User: What is the target?

Model: TusA, a small sulfurtransferase, here from Succinivibrionaceae. Every structure and binding outcome in this conversation is a computational prediction rather than a measurement.

User: Here is the target: MSTYQLDARTLRCPEPLMLLKAKMRTIAPGDTVELLSDDPVSARDVPAYCQFIGHILIATPSSEHPHRYVVQKKSS

And the starting 85-residue minibinder: NQESEEESEEALRKIRMLLEMLKHPPGSEVQLILIIIDDLLERITDEQLDEVERMVEEAEGSLSPEVVREVREQIRRVRRARRAQ

The predicted pose of the binder on its target:
């Protein structure tokens, strides 16, 4: 199980979600991606993407990690 | 093969619903919906791709030209990738 990091800060819709999607296509089930995004739209888009596609949203931004989303690829 | 059929049928149902949503111009959500459709197209069969293409054609008067063009290009991309294997 591997963890990957994508830094999409300064990018705006649709770029943060497109980077996440591209990475998710290349990783193995059970792997995780840490996406850094300071785009306010990501707060809507990342949860919606995960819900529709079936990925697991482990974390959303908090005071300790203000721009971080953590997404795990679900085994099929 | 039962799980594979269920996954493709579920993906097709989601694509149908998302295309219906694109008929009602929600503004900022169009790009999110197109990104989701692109992923789901990878999960359906070639016969289901033909069905989606027919859905787009039948809805062409209700969808924006840009959406029609993008979904058709997504379908072509999936078909090209499958031929290369």
């Amino acid at each position: 199980m591997s963890t990957y990091q994508l830094d999409a800060r300064t990018l705006r819709c649709p770029e943060p979600l497109m980077l996440l999607k591209a990475k998710m296509r290349t990783i193995a089930p059970g792997d995780t991606v840490e996406l850094l995004s300071d785009d306010p739209v990501s707060a809507r888009d990342v949860p919606a993407y995960c819900q529709f596609i079936g990925h697991i949203l482990i974390a959303t931004p908090s005071s300790e990690h203000p721009h971080r989303y953590v997404v795990q690829k679900k085994s099929s | 093969n039962q799980e594979s059929e269920e996954e493709s049928e579920e993906a097709l149902r989601k694509i149908r619903m998302l295309l219906e949503m694109l008929k009602h111009p929600p503004g900022s959500e169009v790009q999110l919906i197109l990104i989701i459709i692109d992923d789901l197209l990878e999960r359906i069969t070639d016969e289901q791709l033909d069905e989606v293409e027919r859905m787009v054609e039948e809805a062409e008067g209700s969808l924006s030209p840009e959406v029609v063009r993008e979904v058709r290009e997504q379908i072509r991309r999936v078909r090209r990738a499958r031929r290369a294997q």

Where does it sit?

Model: Mainly its second helix lies against a helical face of the target. There, Leu17, Met18, Tyr49, Phe52 and Ile53 offer hydrophobic surface, bordered by charged Lys21, Arg25, Arg44 and Asp45. All mutations are in the binder, and each variant is compared with its parent, the best design so far.

User: Arg43→Met replaces a second-helix residue that hydrogen-bonds to the backbone of target Ile53. True or false: variant and parent are predicted to bind about equally?

Model: False; the variant is predicted to bind far better and becomes the parent. Met43 packs against target Lys74. A neutral side chain probably suits that lysine better than another positive charge.

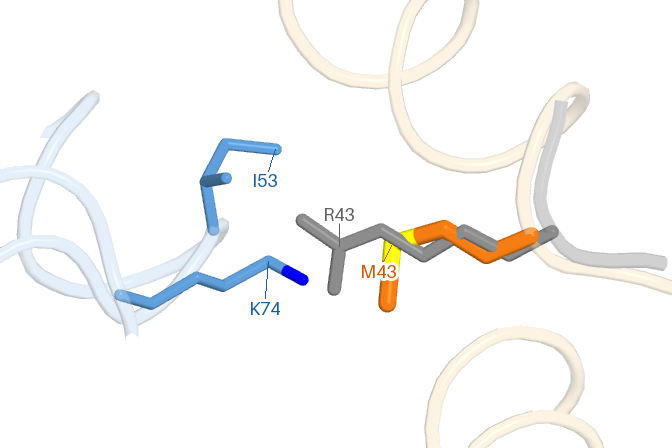
Arg43→Met near target Ile53 and Lys74, with the old side chain gray, the new one orange and target residues blue. These views use one predicted model apiece and draw its polar contacts as dashes; the text follows the consensus of the predictions, so the two can differ.

User: Next come Ser28→Gln and Ile36→Leu. The loop serine hydrogen-bonds to target Arg44; the second-helix isoleucine rests on target Tyr49 and Phe52. Would skipping this variant mean missing a better binder?

Model: No, predicted binding falls sharply. Gln28 only grazes Arg44, while Leu36 adds target Ile53 to its contacts. Lost hydrogen bonding or altered packing could be responsible.

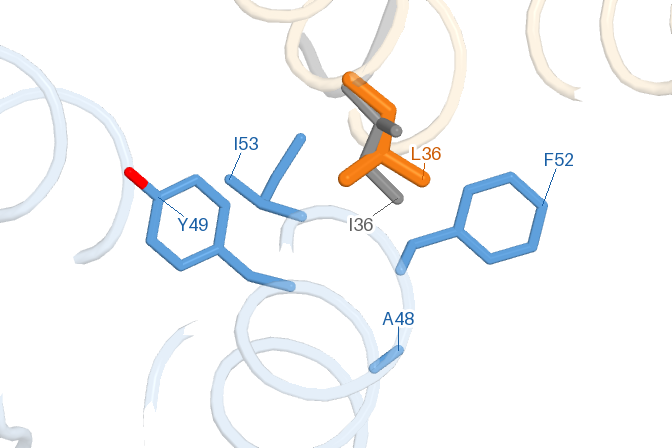
Ile36→Leu beside target Tyr49, Phe52 and Ile53.

User: Take Glu7→Leu, Gln31→Ala and Ile36→Met. Glu7 brushes target Ser76, Gln31 lies against target Pro14, and Ile36 meets the same aromatic pair. Does binding improve?

Model: No, it is predicted to decline. Those contacts persist and Met36 also reaches target Ile53, so the contacts don't explain the loss.

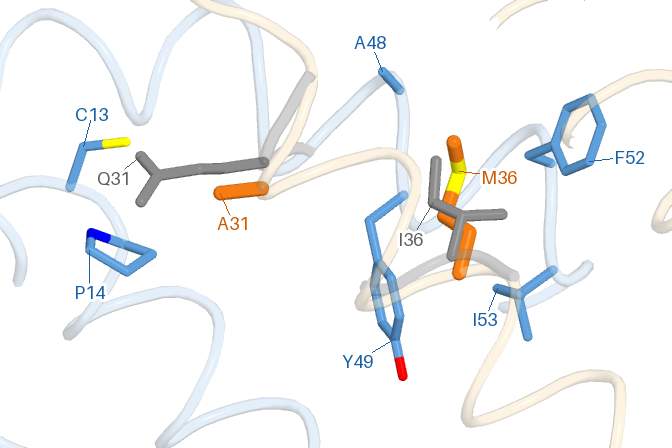
Ile36→Met and Gln31→Ala with target Pro14, Tyr49, Phe52 and Ile53.

User: With Leu18→Ala, Asp38→Asn and Leu40→Met, does it bind less well? The leucines touch target Phe52 and Ile53 respectively, and Asp38 forms a salt bridge with target Lys21.

Model: Yes, far less well in the prediction, which finds no reliable binding arrangement. Disturbing hydrophobic packing and a charge pair together may be too much.

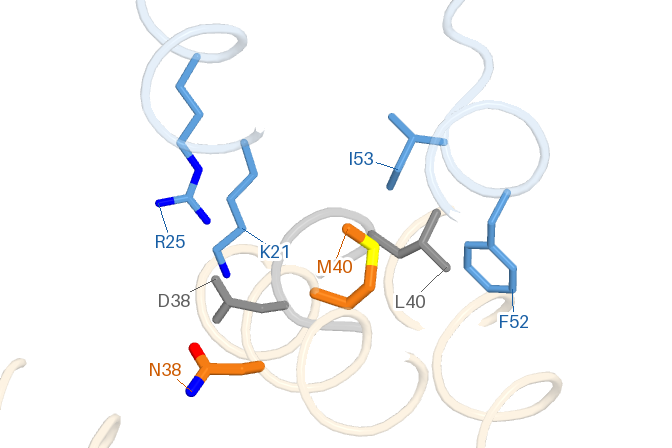
Asp38→Asn and Leu40→Met with target Lys21, Phe52 and Ile53.

User: Arg82, in the fourth helix, has no lasting target contact. Where does Arg82→Ile land?

Model: On par in predicted binding, so the parent stays. Isoleucine makes no stable contact either.

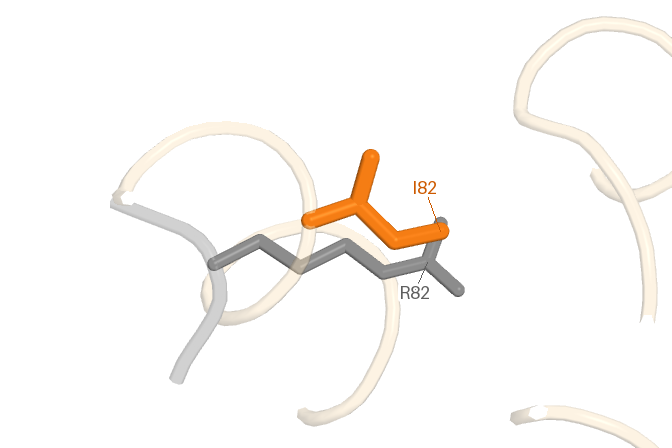
Arg82→Ile, with no target residue close enough to show.

User: Now Lys14→Asn and Asp39→Glu. First-helix Lys14 hydrogen-bonds to target Phe52's backbone. Asp39 pairs with target Lys21, hydrogen-bonds to Tyr49 and touches Ile53. Is it true that binding stays about equal?

Model: No, this variant is predicted to bind better, and both mutations carry forward. Asn14 keeps the hydrogen bond and adds packing against Phe52. Glu39 retains the packing and Tyr49 bond, though not the salt bridge here. A closer fit at Phe52 may help, but neither mutation is tested alone.

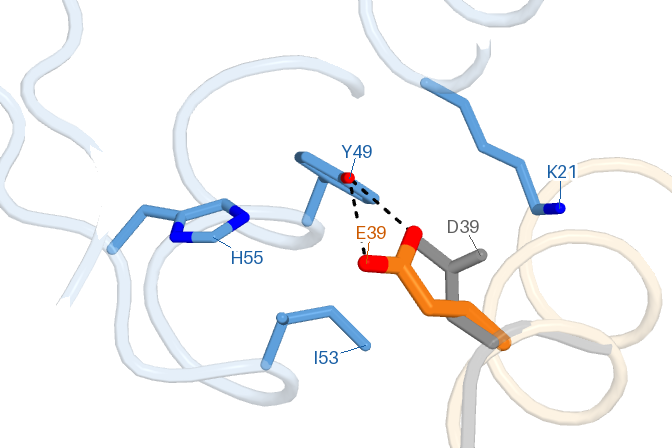
Asp39→Glu among target Lys21, Tyr49 and Ile53.

User: Consider Leu18→Phe, Glu42→Asp and Arg77→Ser. Leu18 touches target Phe52, Glu42 pairs with target Arg25, and Arg77 has no steady partner. Would I miss a better binder by passing over it?

Model: No, predicted binding is about the same, and the parent stays. Phe18 and Asp42 preserve their contacts, presumably because their chemistry is similar, although Asn14 loses its hydrogen bond.

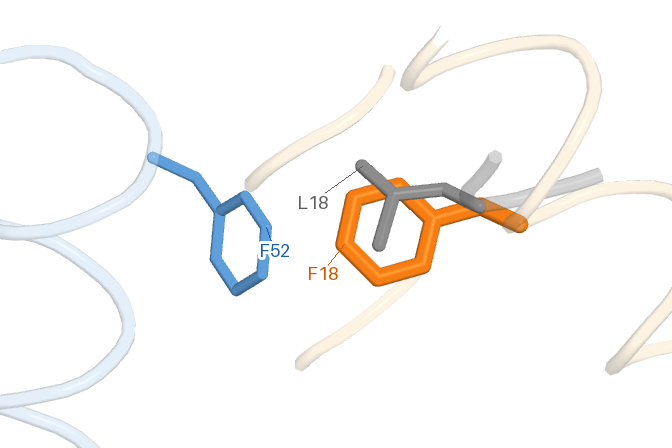
Leu18→Phe beside target Phe52.

User: Met17 skims target Phe52, and Gln31 lies against target Pro14. Do Met17→Ile and Gln31→Met improve binding?

Model: Yes, the prediction improves, making this the parent. The partners are unchanged, while Asp38 stops packing against target Lys21. Methionine may suit proline's nonpolar ring better than glutamine, though Ile17 could also contribute.

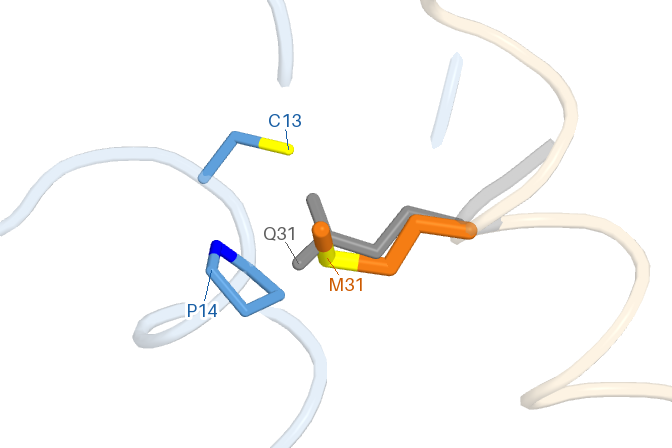
Gln31→Met near target Cys13 and Pro14.

User: Leu63 is a loop residue without a regular target contact. Does Leu63→Val bind less well?

Model: No, about as well, by prediction. Valine also stays off the interface, and the parent is retained.

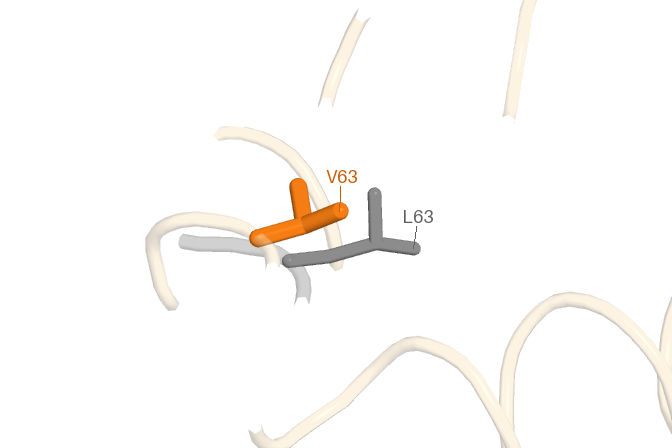
Leu63→Val, with no target residue near enough to draw.

User: Where does Ser28→Gly with Arg79→Glu land? Ser28 hydrogen-bonds to target Arg44; Arg79 has no consistent partner.

Model: Level with the parent in predicted binding, so neither is kept. Neither new residue holds a target contact, suggesting the serine's bond is dispensable.

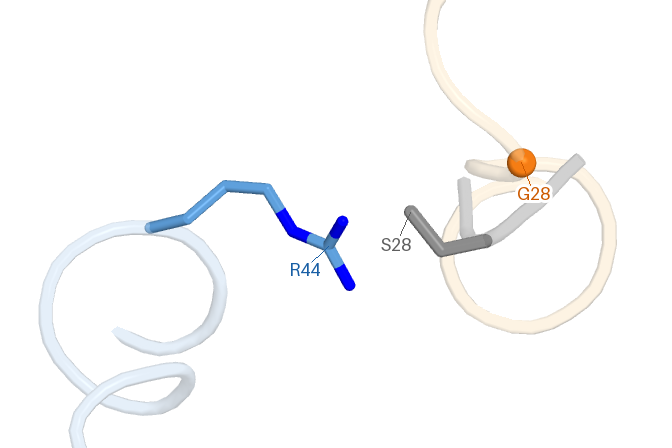
Ser28→Gly near target Arg44.

User: Next are Asn14→Tyr and Ile36→Trp. Asn14 bonds to and rests on target Phe52; Ile36 sits against target Ala48, Tyr49 and Phe52. True or false: binding is about equal?

Model: False; it is predicted to be far worse, with no dependable placement on the target. Two bulky rings may overcrowd the area around Phe52.

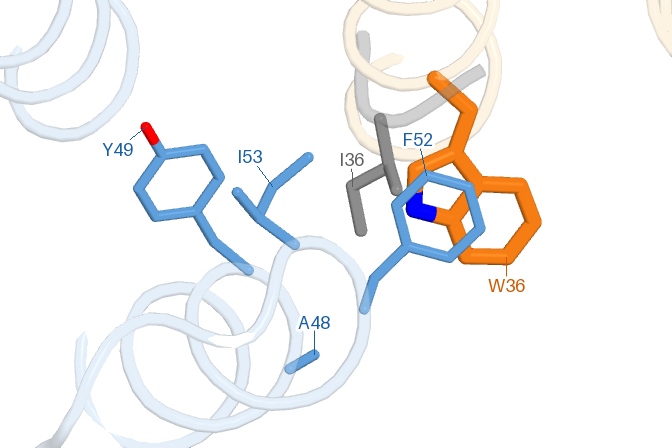
Ile36→Trp with target Ala48, Tyr49, Phe52 and Ile53.

User: Glu29, early in the second helix, leans on target Arg44. Would leaving out Glu29→Arg cost me a better binder?

Model: No, predicted binding declines. Arg29 still touches Arg44 but brings two positive charges together, and they probably repel.

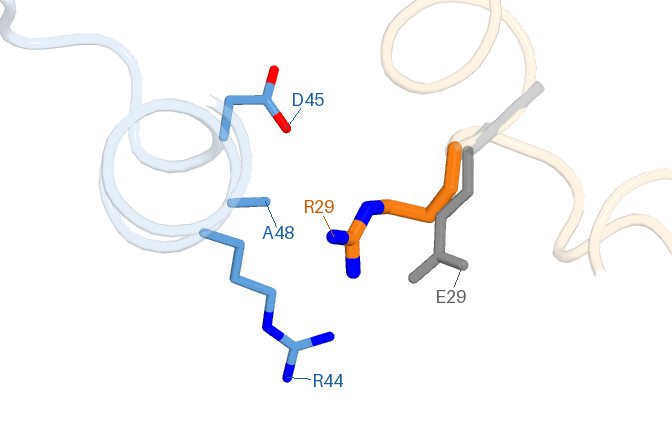
Glu29→Arg near target Arg44 and Asp45.

User: What about Met21→Lys, Ser28→Gly and Val78→Gln? Of these binder residues, only Ser28 has a steady contact, its hydrogen bond to target Arg44. Is binding improved?

Model: Yes, in the prediction, and all three carry forward. Gly28 bonds to Arg44 through its backbone, the other two remain off the interface, and Asp38 loses its salt bridge with target Lys21. The earlier glycine variant only matches its parent, so glycine alone can't be credited.

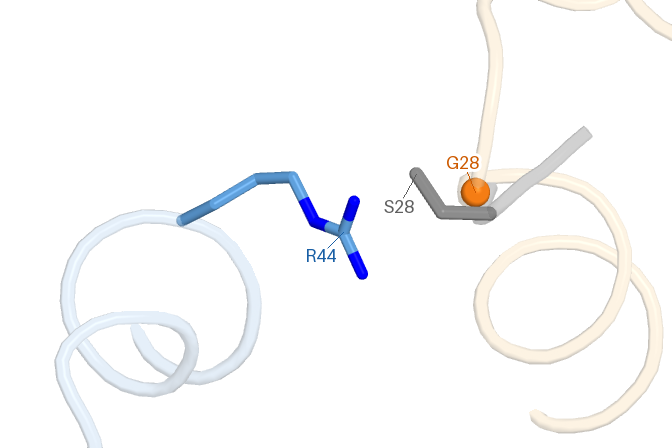
Ser28→Gly beside target Arg44.

User: Gly28 has that backbone bond, and second-helix Ile35 covers target Leu17, Met18 and Lys21. Do Gly28→Ala and Ile35→Asp weaken binding?

Model: Yes, predicted binding is weaker. Ala28 scarcely reaches target Arg44, Asp35 only brushes Lys21, and binder Met31, Leu32 and Ile36 each lose a contact. A charged side chain likely suits this hydrophobic patch poorly, though alanine may share the blame.

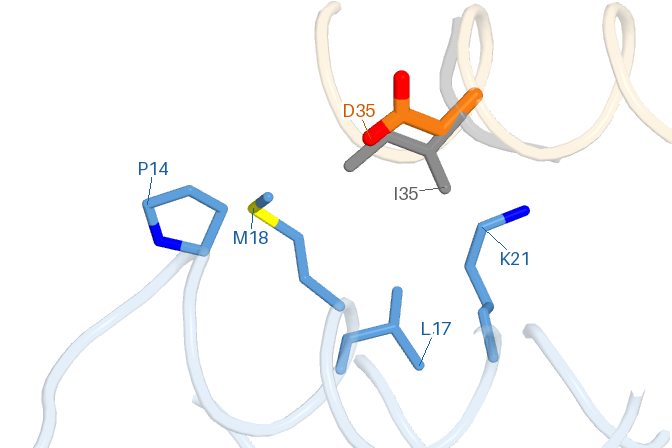
Ile35→Asp with target Leu17, Met18 and Lys21.

User: Leu40 rests on target Ile53. Where does Leu40→Met land on its own?

Model: Far below the parent in predicted binding. Met40 shifts to target Phe52. Asp38 regains its salt bridge, but Asn14 loses its hydrogen bond, and Leu32 and Ile36 lose some packing. Leucine's branched shape seems to seat the helix better.

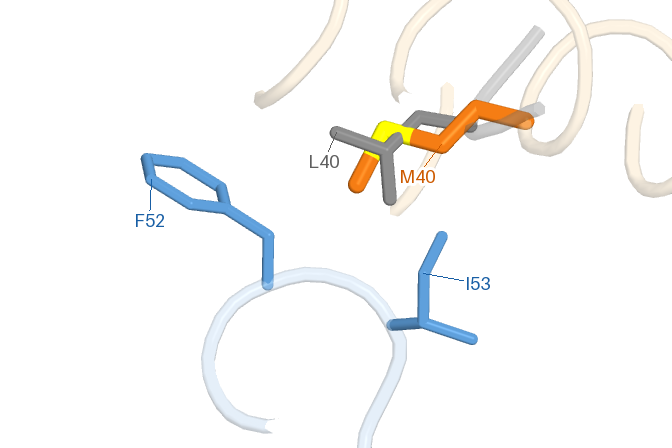
Leu40→Met beside target Phe52 and Ile53.

User: Take Glu29→Asp and Glu39→Met. Glu29 touches target Arg44. Glu39 now pairs with target Lys21, hydrogen-bonds to Tyr49 and touches Ile53. Do variant and parent bind about equally?

Model: No, the variant is predicted to bind far worse. Asp29 gains a salt bridge to Arg44, while Met39 packs more widely but forms neither polar bond. Binder Ile35, Ile36 and Met43 also lose contacts. Losing the acid at 39 is a plausible cause, though it isn't isolated.

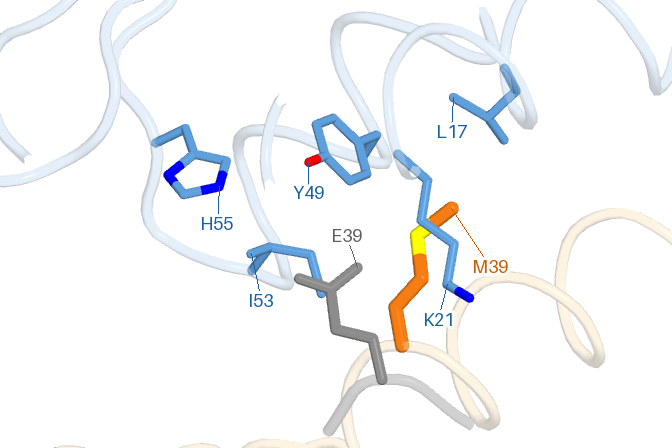
Glu39→Met among target Leu17, Lys21, Tyr49 and Ile53.

User: Which design is best overall?

Model: The one combining Lys14→Asn, Met17→Ile, Met21→Lys, Ser28→Gly, Gln31→Met, Asp39→Glu, Arg43→Met and Val78→Gln. It has a confidently modelled interface and is predicted to bind far better than the start.

Its sequence is: NQESEEESEEALRNIRILLEKLKHPPGGEVMLILIIIDELLEMITDEQLDEVERMVEEAEGSLSPEVVREVREQIRRQRRARRAQ

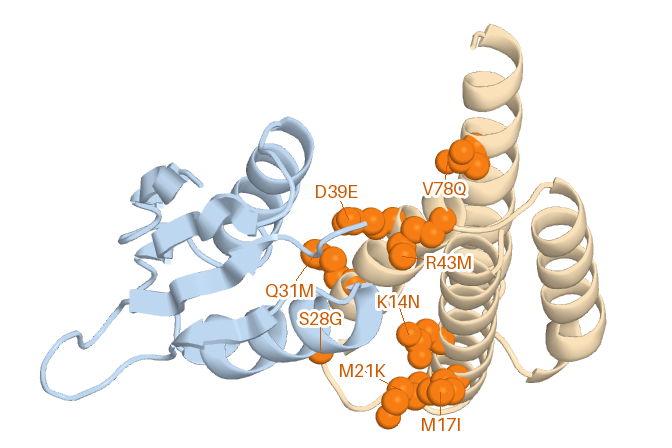
The final complex, with the target pale blue, the binder pale orange and side chains that differ from the start as orange spheres.

User: What does this target want from a binder?

Model: The predictions favor a closely fitted hydrophobic helix face: binder Met31 on target Pro14, Ile35 on Leu17 and Met18, Ile36 on Tyr49 and Phe52, and Leu40 on Ile53. Binder Asn14, Ile17 and Leu18 cover target Phe52 from the first helix.

Around that core, they favor acids at binder 39 and 42 facing target Lys21 and Arg25, glycine or serine at 28 near Arg44, and methionine over arginine at 43 beside Lys74.

The clearest things to avoid are methionine at binder 40 and arginine at 29. Charge at 35, losing the acid at 39, bulky rings at 14 and 36, and other replacements of Ile36 also look unfavorable, though that evidence comes only from combined mutations.